Designing an antibody against a Nitrosomonas phage tail assembly chaperone

A phenylalanine at the end of a helix, just before a lysine- and arginine-rich tail, marks this site on a phage tail assembly chaperone from Nitrosomonas. All structures and outcomes here come from computation, not experiment.

Target, possibly one domain of the protein: MFKIEQQKTVIWPVPVSIPRDGGRITRSTFDAEFELLPQNEFTAIYQQDGGNDEDLLRRVLVGWQGVADPDGDPFDYSEERRELLIGIPYVRTALVSAYLDCSFGKAAARKN

Starting antibody Fv: VH: QVQLQQWGAGLLKPSETLSLTCGVYGEFYDDYLFSWVRQPPGKRLEWIGEIDFSGSTKYHPSLKSRVTISLDMSKNQFSLNLTSVTAADTAVYFCARPKVSFWSLDVPWGQGTLVTVSS VL: DIQMTQSPSFVSASVGDRVTITCRASQGIEIQLAWYQQKPGKAPKLVIYAAVLKGSGVPSRFSGSGSGTEFTLTISSLQPEDFATYYCQHRLDPSSFGQGTKLEIK

Predicted starting complex, target first:
Amino acid sequence: MFKIEQQKTVIWPVPVSIPRDGGRITRSTFDAEFELLPQNEFTAIYQQDGGNDEDLLRRVLVGWQGVADPDGDPFDYSEERRELLIGIPYVRTALVSAYLDCSFGKAAARKN
Amino acid sequence: QVQLQQWGAGLLKPSETLSLTCGVYGEFYDDYLFSWVRQPPGKRLEWIGEIDFSGSTKYHPSLKSRVTISLDMSKNQFSLNLTSVTAADTAVYFCARPKVSFWSLDVPWGQGTLVTVSS
Amino acid sequence: DIQMTQSPSFVSASVGDRVTITCRASQGIEIQLAWYQQKPGKAPKLVIYAAVLKGSGVPSRFSGSGSGTEFTLTISSLQPEDFATYYCQHRLDPSSFGQGTKLEIK
Repeated sequence: MFKIEQQKTVIWPVPVSIPRDGGRITRSTFDAEFELLPQNEFTAIYQQDGGNDEDLLRRVLVGWQGVADPDGDPFDYSEERRELLIGIPYVRTALVSAYLDCSFGKAAARKN
Repeated sequence: QVQLQQWGAGLLKPSETLSLTCGVYGEFYDDYLFSWVRQPPGKRLEWIGEIDFSGSTKYHPSLKSRVTISLDMSKNQFSLNLTSVTAADTAVYFCARPKVSFWSLDVPWGQGTLVTVSS
Repeated sequence: DIQMTQSPSFVSASVGDRVTITCRASQGIEIQLAWYQQKPGKAPKLVIYAAVLKGSGVPSRFSGSGSGTEFTLTISSLQPEDFATYYCQHRLDPSSFGQGTKLEIK
């Protein structure tokens, strides 16, 4: 019997620091759906020639909730819209940081 | 852009208390840690300790009995006190503000303060 | 406590050279490793975090690799501004730095 294995994904909050006029920062949060990679697959993305944060996010960002376009309308996940979102530097930074917390947070937890 | 500026007395006698303050100009949120690091002349960087937004501290075990790190939320400042100094405490002292999360793409540092403990 | 050991302690190199610096942790730290650059009289500047990710504003010639206990910082084509001392750091409790690698002009 062939059984299709469900890929493990996690819904995780993504806090974003949004730059504003005058050097102000607005903080806002949305939820991302991440596919968690084994550590060796994660490091392999950056070891490839030209590997970068966008390559990571193309591999692991598979959905989101709570994103709106500039007009306030829902900006539902698609691969094309993912390209737009990860192209925004402050969004890309927030997504990478959130992924690391989600995927490696247990291993990164500081001993108290 | 966030900037850290530090100040305090740089020349001490043995047994005195080292006291430094770091002012944070820019983002001051609960997802940051506030850390002190020192570097004896010609030696490696040495982590002293850190304080989070709740006031919870972690200190290097070799310094724990002499060190206090404090956070002043009303002034966006944090401080280092190191009691009973000796010549071994002569170093450049830096403040830094990493994130609580280990994954900080940018870690701002203070300019450093040379503290000399006379023999 | 986790000890960090860097090698080599010194590198003498020319502009345009490829330079590799290694950091070893006494225990597994997964990818919880940062690389810092420090020039004389200055605060350290973050180069690499999470073992492999470049810090803000870091040139593409810098790259990090490794996981677990063995980590490498590589500068693919050395520039005059890269002559400095490089430190690895982990932030497990207690945090510690490697002893540093001084990169000097040949």

H: and L: mark the antibody's heavy and light chains, each numbered sequentially; residues without a prefix are the target's. Each round mutates the baseline, the best design so far.

1. Q: H:Trp103 in CDR-H3 packs on Leu100, Asp101 and Phe104, hydrogen-bonding to Asp101 and the Leu100 backbone. L:Glu30 grazes Gln39, and L:Val52 rests on Phe42, Thr43 and Tyr46. Does H:W103Y/L:E30T/L:V52D bring stronger predicted binding than the baseline? A: No, predicted binding weakens greatly. No reliable pose emerges. Shrinking the tryptophan or placing a charge against aromatic rings could each be costly, but their effects cannot be separated.

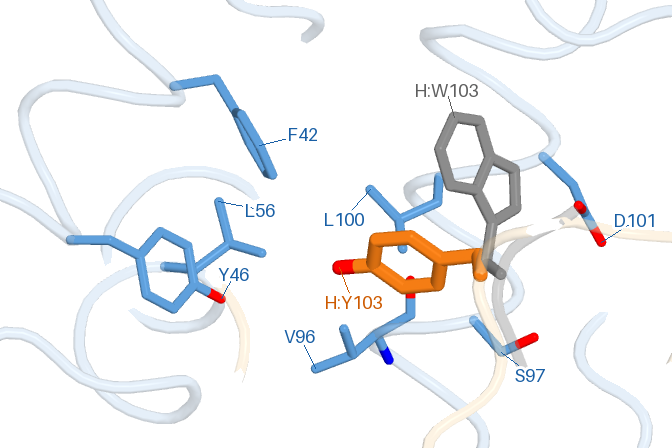
H:W103Y laid onto the earlier pose near Leu100 and Asp101, with the old side chain gray, the new one orange and target residues blue. These views use one predicted model apiece and draw its polar contacts as dashes; some don't hold up in repeat predictions, and the text doesn't count them.

2. Q: H:Phe102 brushes Ala108, while L:Val52 and L:Leu53 in CDR-L2 share Phe42 and Tyr46. Would H:F102G/L:V52T/L:L53I be a gain or a loss for binding? A: A predicted loss. The pose is uncertain. Added polarity and altered branching may suit the aromatic patch poorly, though no mutation is isolated.

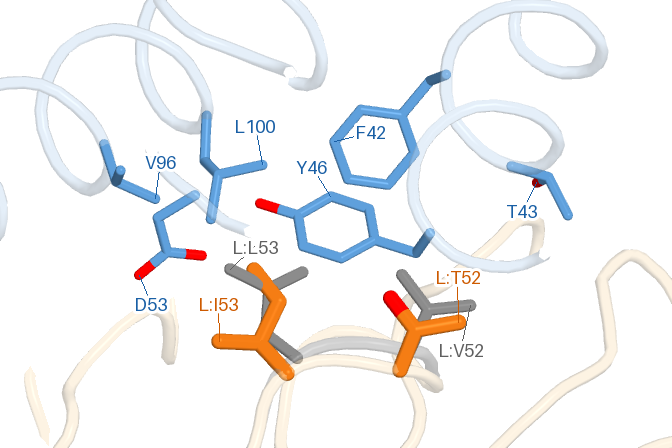
L:V52T and L:L53I near Phe42, Thr43 and Tyr46.

3. Q: L:Gln32 in CDR-L1 has no steady target contact. What does L:Q32F do to binding? A: It leaves predicted binding about unchanged. The ring only skims Phe104, apparently too little to matter in this setting, and L:Ser67 loses its hydrogen bond to Gln39.

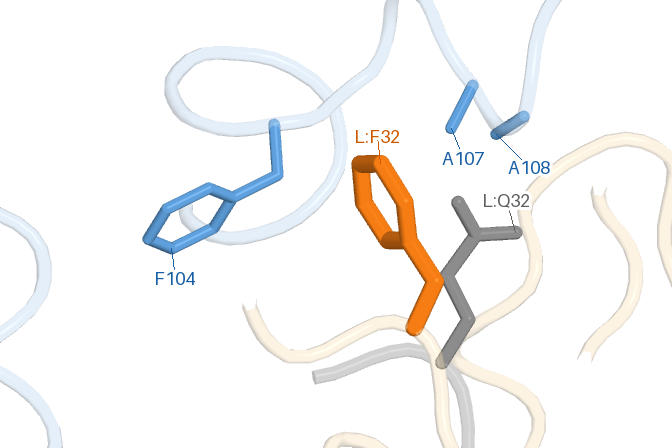
L:Q32F near Phe104, Ala107 and Ala108.

4. Q: L:Asp93 in CDR-L3 also lacks a steady partner. Might L:D93S make this a weaker binder? A: Not weaker, just about equivalent in the model. Serine barely reaches Lys111 and Asn112, suggesting that the acid contributed little.

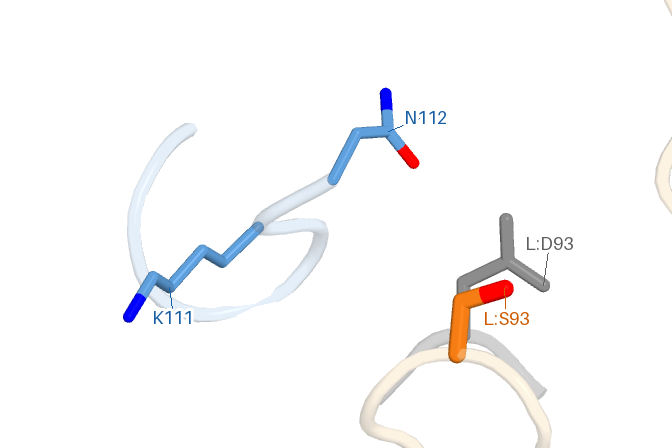
L:D93S near Lys111 and Asn112.

5. Q: H:Tyr29 in CDR-H1 packs on Arg27, L:Glu30 grazes Gln39, and L:Leu92 grazes Ala109. Does H:Y29V/L:E30D/L:L92F strengthen binding? A: No, predicted binding roughly matches the baseline. All three replacements touch those same partners only lightly, so the tyrosine's packing seems dispensable in this combination.

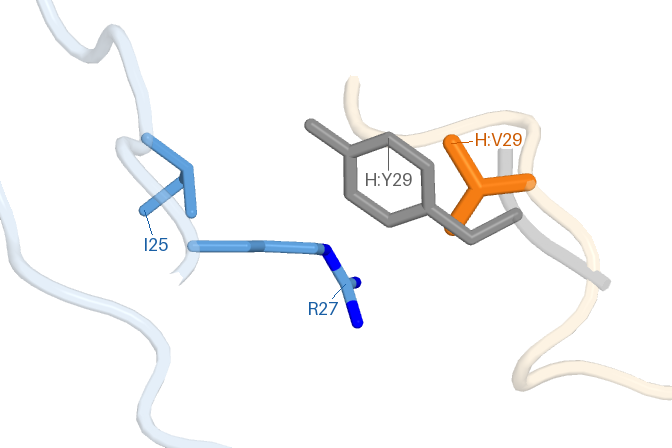
H:Y29V near Ile25 and Arg27.

6. Q: H:Lys58 in CDR-H2 hydrogen-bonds to the Lys111 backbone and lies against Asn112. Would H:K58N be a gain or a loss? A: Neither, by prediction. The shorter asparagine loses that bond and barely meets Asn112. H:Trp103 gains a hydrogen bond to the Gly105 backbone, which may compensate.

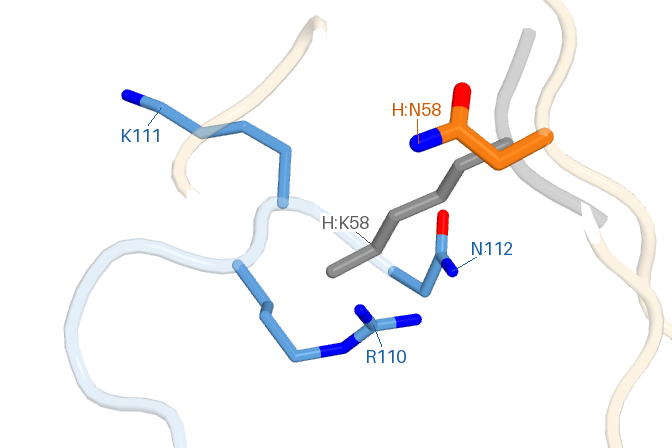
H:K58N near Arg110, Lys111 and Asn112.

7. Q: L:Ile31 packs on Gln39, Phe42 and Phe104, and L:Asp93 has no steady contact. L:Arg91 hydrogen-bonds through its backbone to Arg110 and presses against it, bringing positive charges together. What does L:I31V/L:R91I/L:D93S do to binding? A: It enhances predicted binding, and all three mutations enter the baseline. L:Val31 keeps the same partners, L:Ile91 brushes Ala107, L:Ser93 packs on Ala109, and L:Glu30 settles against Gln39. Relief of charge repulsion is plausible, but L:R91I is not tested alone.

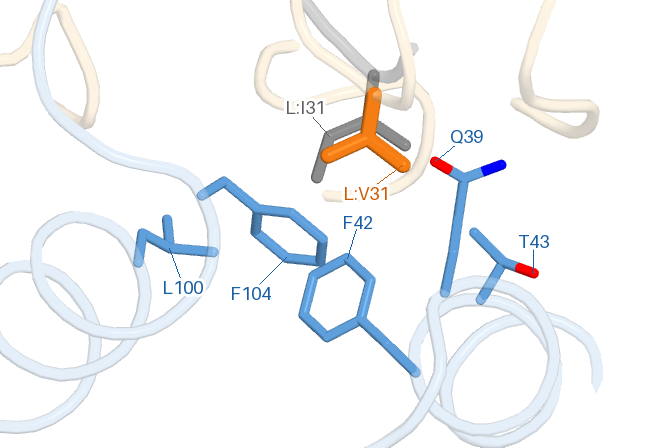
L:I31V near Gln39, Phe42 and Phe104.

8. Q: H:Leu105 in CDR-H3 packs on Thr93. Might H:L105N weaken binding? A: No, the computed result is much the same. Asparagine hardly touches Thr93, while H:Phe102 and L:Ile91 pick up contacts with Arg110. The leucine's packing may be minor or readily offset.

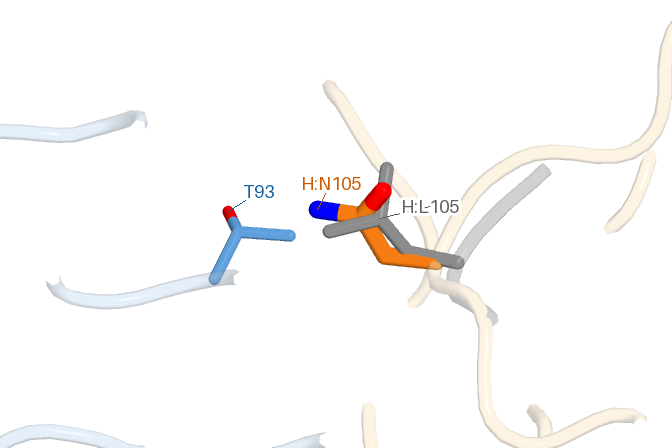
H:L105N near Thr93.

9. Q: L:Leu92 in CDR-L3 now holds no steady contact. Does L:L92G bring stronger binding? A: No, predicted binding stays about level. Glycine just grazes Arg110, and removing the leucine presumably costs little because it had little to grip.

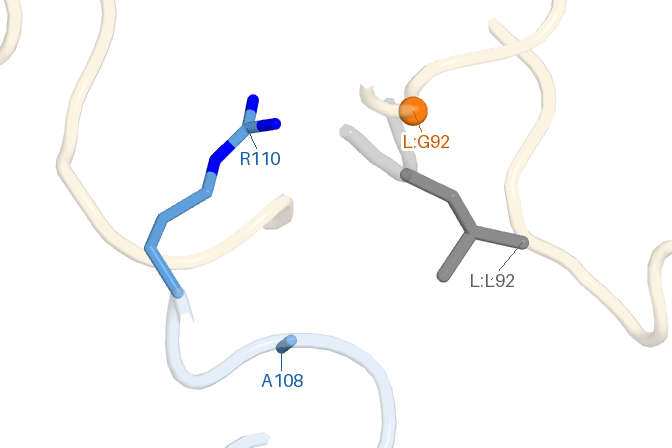
L:L92G near Ala108 and Arg110.

10. Q: H:Trp103 now packs on Leu100 and Asp101, with hydrogen bonds from its backbone to Ser97 and from its side chain to the Leu100 backbone. Would H:W103I be a gain or a loss? A: A predicted loss. Isoleucine packs on Ser97 and Leu100, but the hydrogen bonds and the Asp101 contact disappear. This helix probably favors tryptophan's broad ring and NH donor.

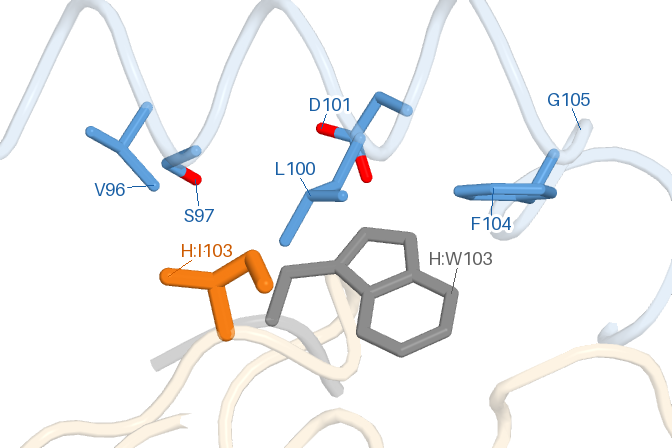
H:W103I near Ser97, Leu100 and Asp101.

11. Q: L:Ala50 in CDR-L2 sits against Leu100. What does L:A50L do to binding? A: It severely impairs predicted binding. No dependable pose is found. The likely cause is crowding, with leucine forced into a space that suits a methyl group.

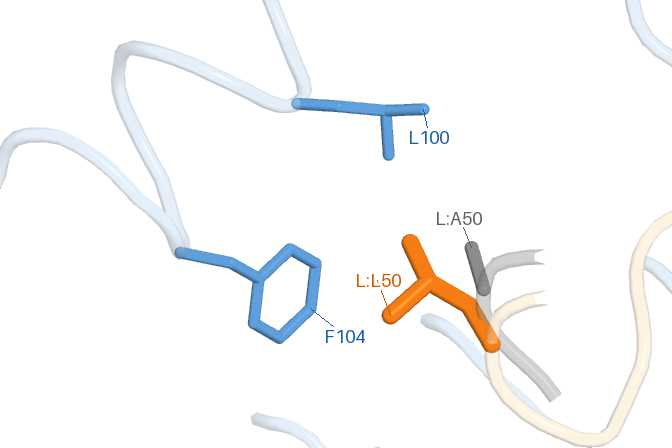
L:A50L near Leu100 and Phe104.

12. Q: L:Val31 in CDR-L1 nestles among Gln39, Phe42 and Phe104. Might L:V31F make a weaker binder? A: Yes, a far weaker one by prediction. The complex has no trustworthy pose. Isoleucine and valine both fit here, so the rigid ring is probably too bulky.

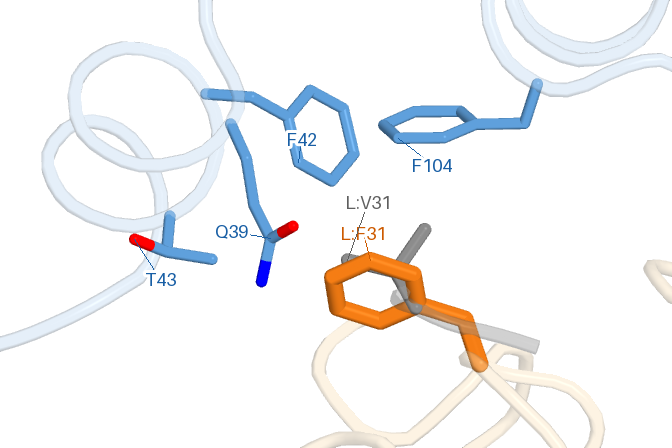
L:V31F near Gln39, Phe42 and Phe104.

13. Q: H:Asp52 in CDR-H2 forms a salt bridge with Arg110, L:Leu53 packs on Phe42 and Tyr46, and L:Ser93 packs on Ala109. Does H:D52T/L:L53F/L:S93Y strengthen binding? A: No, predicted binding falls sharply. The pose is unresolved. Threonine cannot keep the salt bridge and either new ring might crowd the target, but the cause remains open.

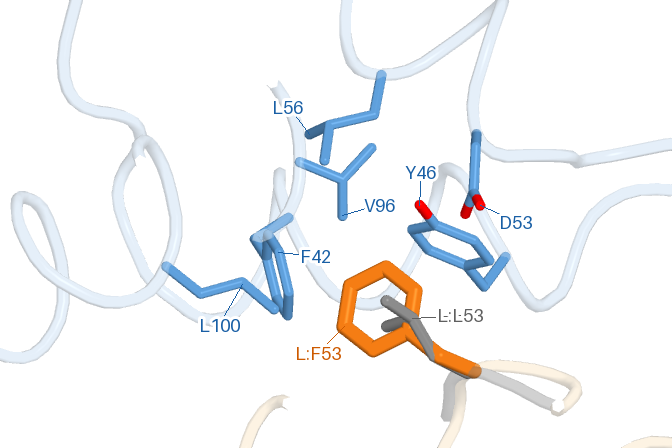
L:L53F near Phe42 and Tyr46.

14. Q: H:Tyr29 lies on Arg27, L:Leu92 has no steady partner, and L:Ser93 meets Ala109. Would H:Y29H/L:L92A/L:S93F be a gain or a loss? A: A loss, according to the model. Histidine hydrogen-bonds to Arg27, while neither light-chain replacement holds a steady contact. These contacts do not clearly explain the decline.

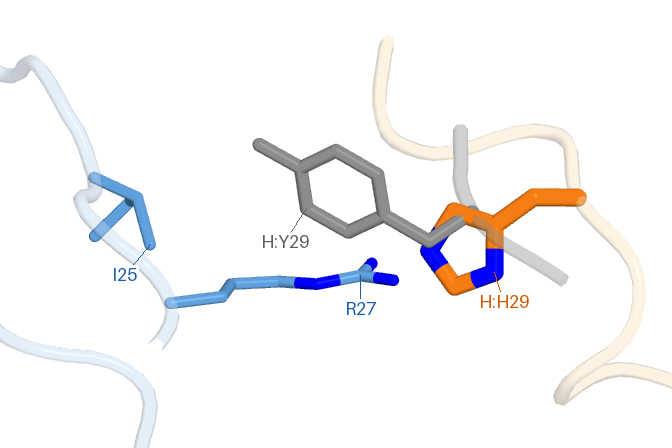
H:Y29H near Ile25 and Arg27.

15. Q: L:Ser93 rests on Ala109. What does L:S93P do to binding? A: It leaves expected binding essentially unchanged. Proline has no steady contact, which suggests that touching Ala109 is optional.

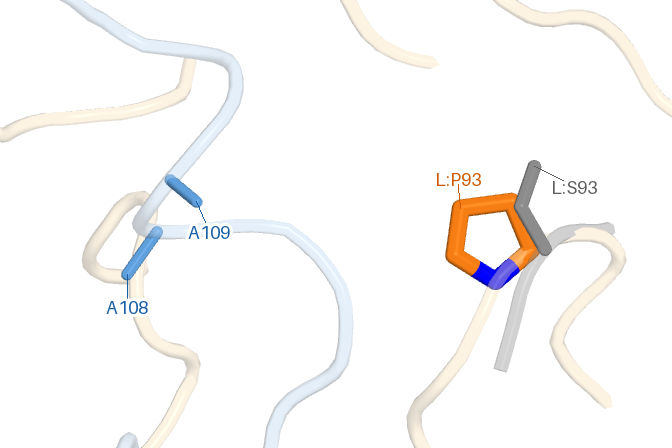
L:S93P near Ala108 and Ala109.

16. Q: H:Ser56 in CDR-H2 skims Arg110 and Lys111. Might H:S56A weaken binding? A: Not weaker, just comparable in the prediction. Alanine makes no steady contact, so the hydroxyl at this edge probably added little.

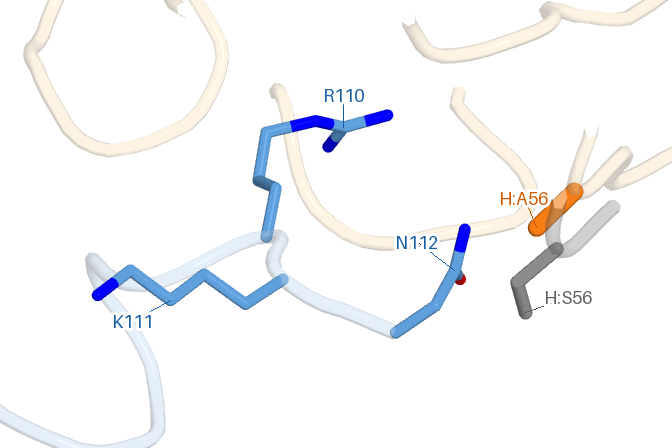
H:S56A near Arg110, Lys111 and Asn112.

17. Q: H:Phe102 in CDR-H3 only brushes Ala107. Does H:F102G bring stronger binding? A: Yes, stronger binding is predicted, and the mutation joins the baseline. Glycine has no steady contact, so contacts do not explain the gain; it may free the loop or make room for the target's tail. The loss in round 2 may therefore reflect the accompanying mutations or the earlier background.

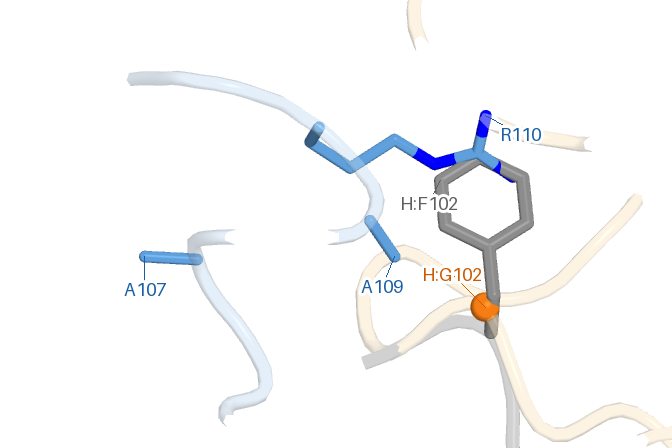
H:F102G near Ala107, Ala109 and Arg110.

18. Q: L:Gln32 now lightly touches Phe104, Gly105 and Ala108. Would L:Q32F be a gain or a loss on this baseline? A: A predicted gain, and it is kept. The ring packs on Phe104, Lys106, Ala107 and Arg110. H:Val100, H:Ser101 and L:Leu92 also gain packing along the tail, although L:Leu53 leaves Phe42. The same mutation was neutral in round 3, so the intervening changes probably let the tail settle around the ring.

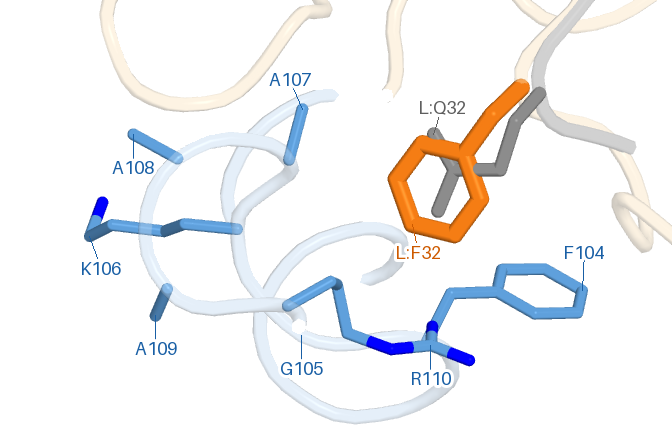
L:Q32F near Phe104, Lys106, Ala107 and Arg110.

The best design carries H:F102G/L:I31V/L:Q32F/L:R91I/L:D93S. It is predicted to bind far better than the start, with moderate confidence in the modelled interface.

Final design: VH: QVQLQQWGAGLLKPSETLSLTCGVYGEFYDDYLFSWVRQPPGKRLEWIGEIDFSGSTKYHPSLKSRVTISLDMSKNQFSLNLTSVTAADTAVYFCARPKVSGWSLDVPWGQGTLVTVSS VL: DIQMTQSPSFVSASVGDRVTITCRASQGIEVFLAWYQQKPGKAPKLVIYAAVLKGSGVPSRFSGSGSGTEFTLTISSLQPEDFATYYCQHILSPSSFGQGTKLEIK

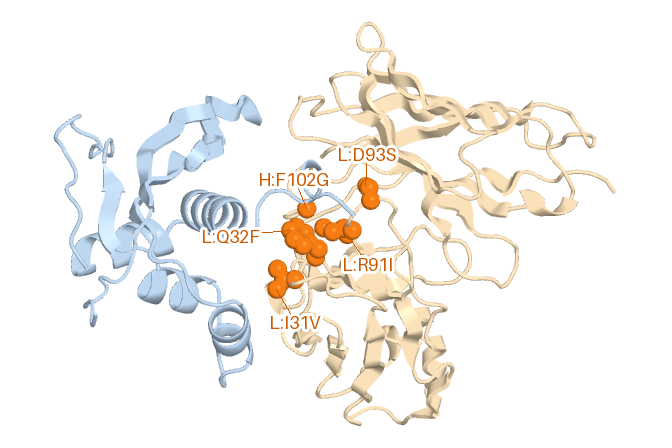
The final complex, with the target pale blue, the binder pale orange and side chains that differ from the start as orange spheres.

What does this target want from a binder? The predictions favor tryptophan at H:103, covering Leu100 and Phe104 and hydrogen-bonding to Asp101. They favor a compact hydrophobic side chain at L:31 against Phe42 and Phe104, and a small one at L:50. L:Val52 and L:Leu53 cover the Phe42 and Tyr46 patch and seem worth keeping, though they were changed only in combinations.

Along the tail, the predictions favor glycine at H:102 and phenylalanine at L:32, in a design with uncharged isoleucine at L:91. The backbones of H:Val100 and H:Ser101 hydrogen-bond to those of Ala108 and Ala107. Acids meet the target's arginines, with H:Asp31 pairing with Arg27 and L:Glu30 with Arg110. The single mutations tried at H:56, H:58, H:105, L:92 and L:93 make little difference.

The predictions argue against bulk at L:31 or L:50 and against shrinking H:Trp103. More tentatively, they disfavor polar groups on the aromatic patch and positive charge beside Arg110.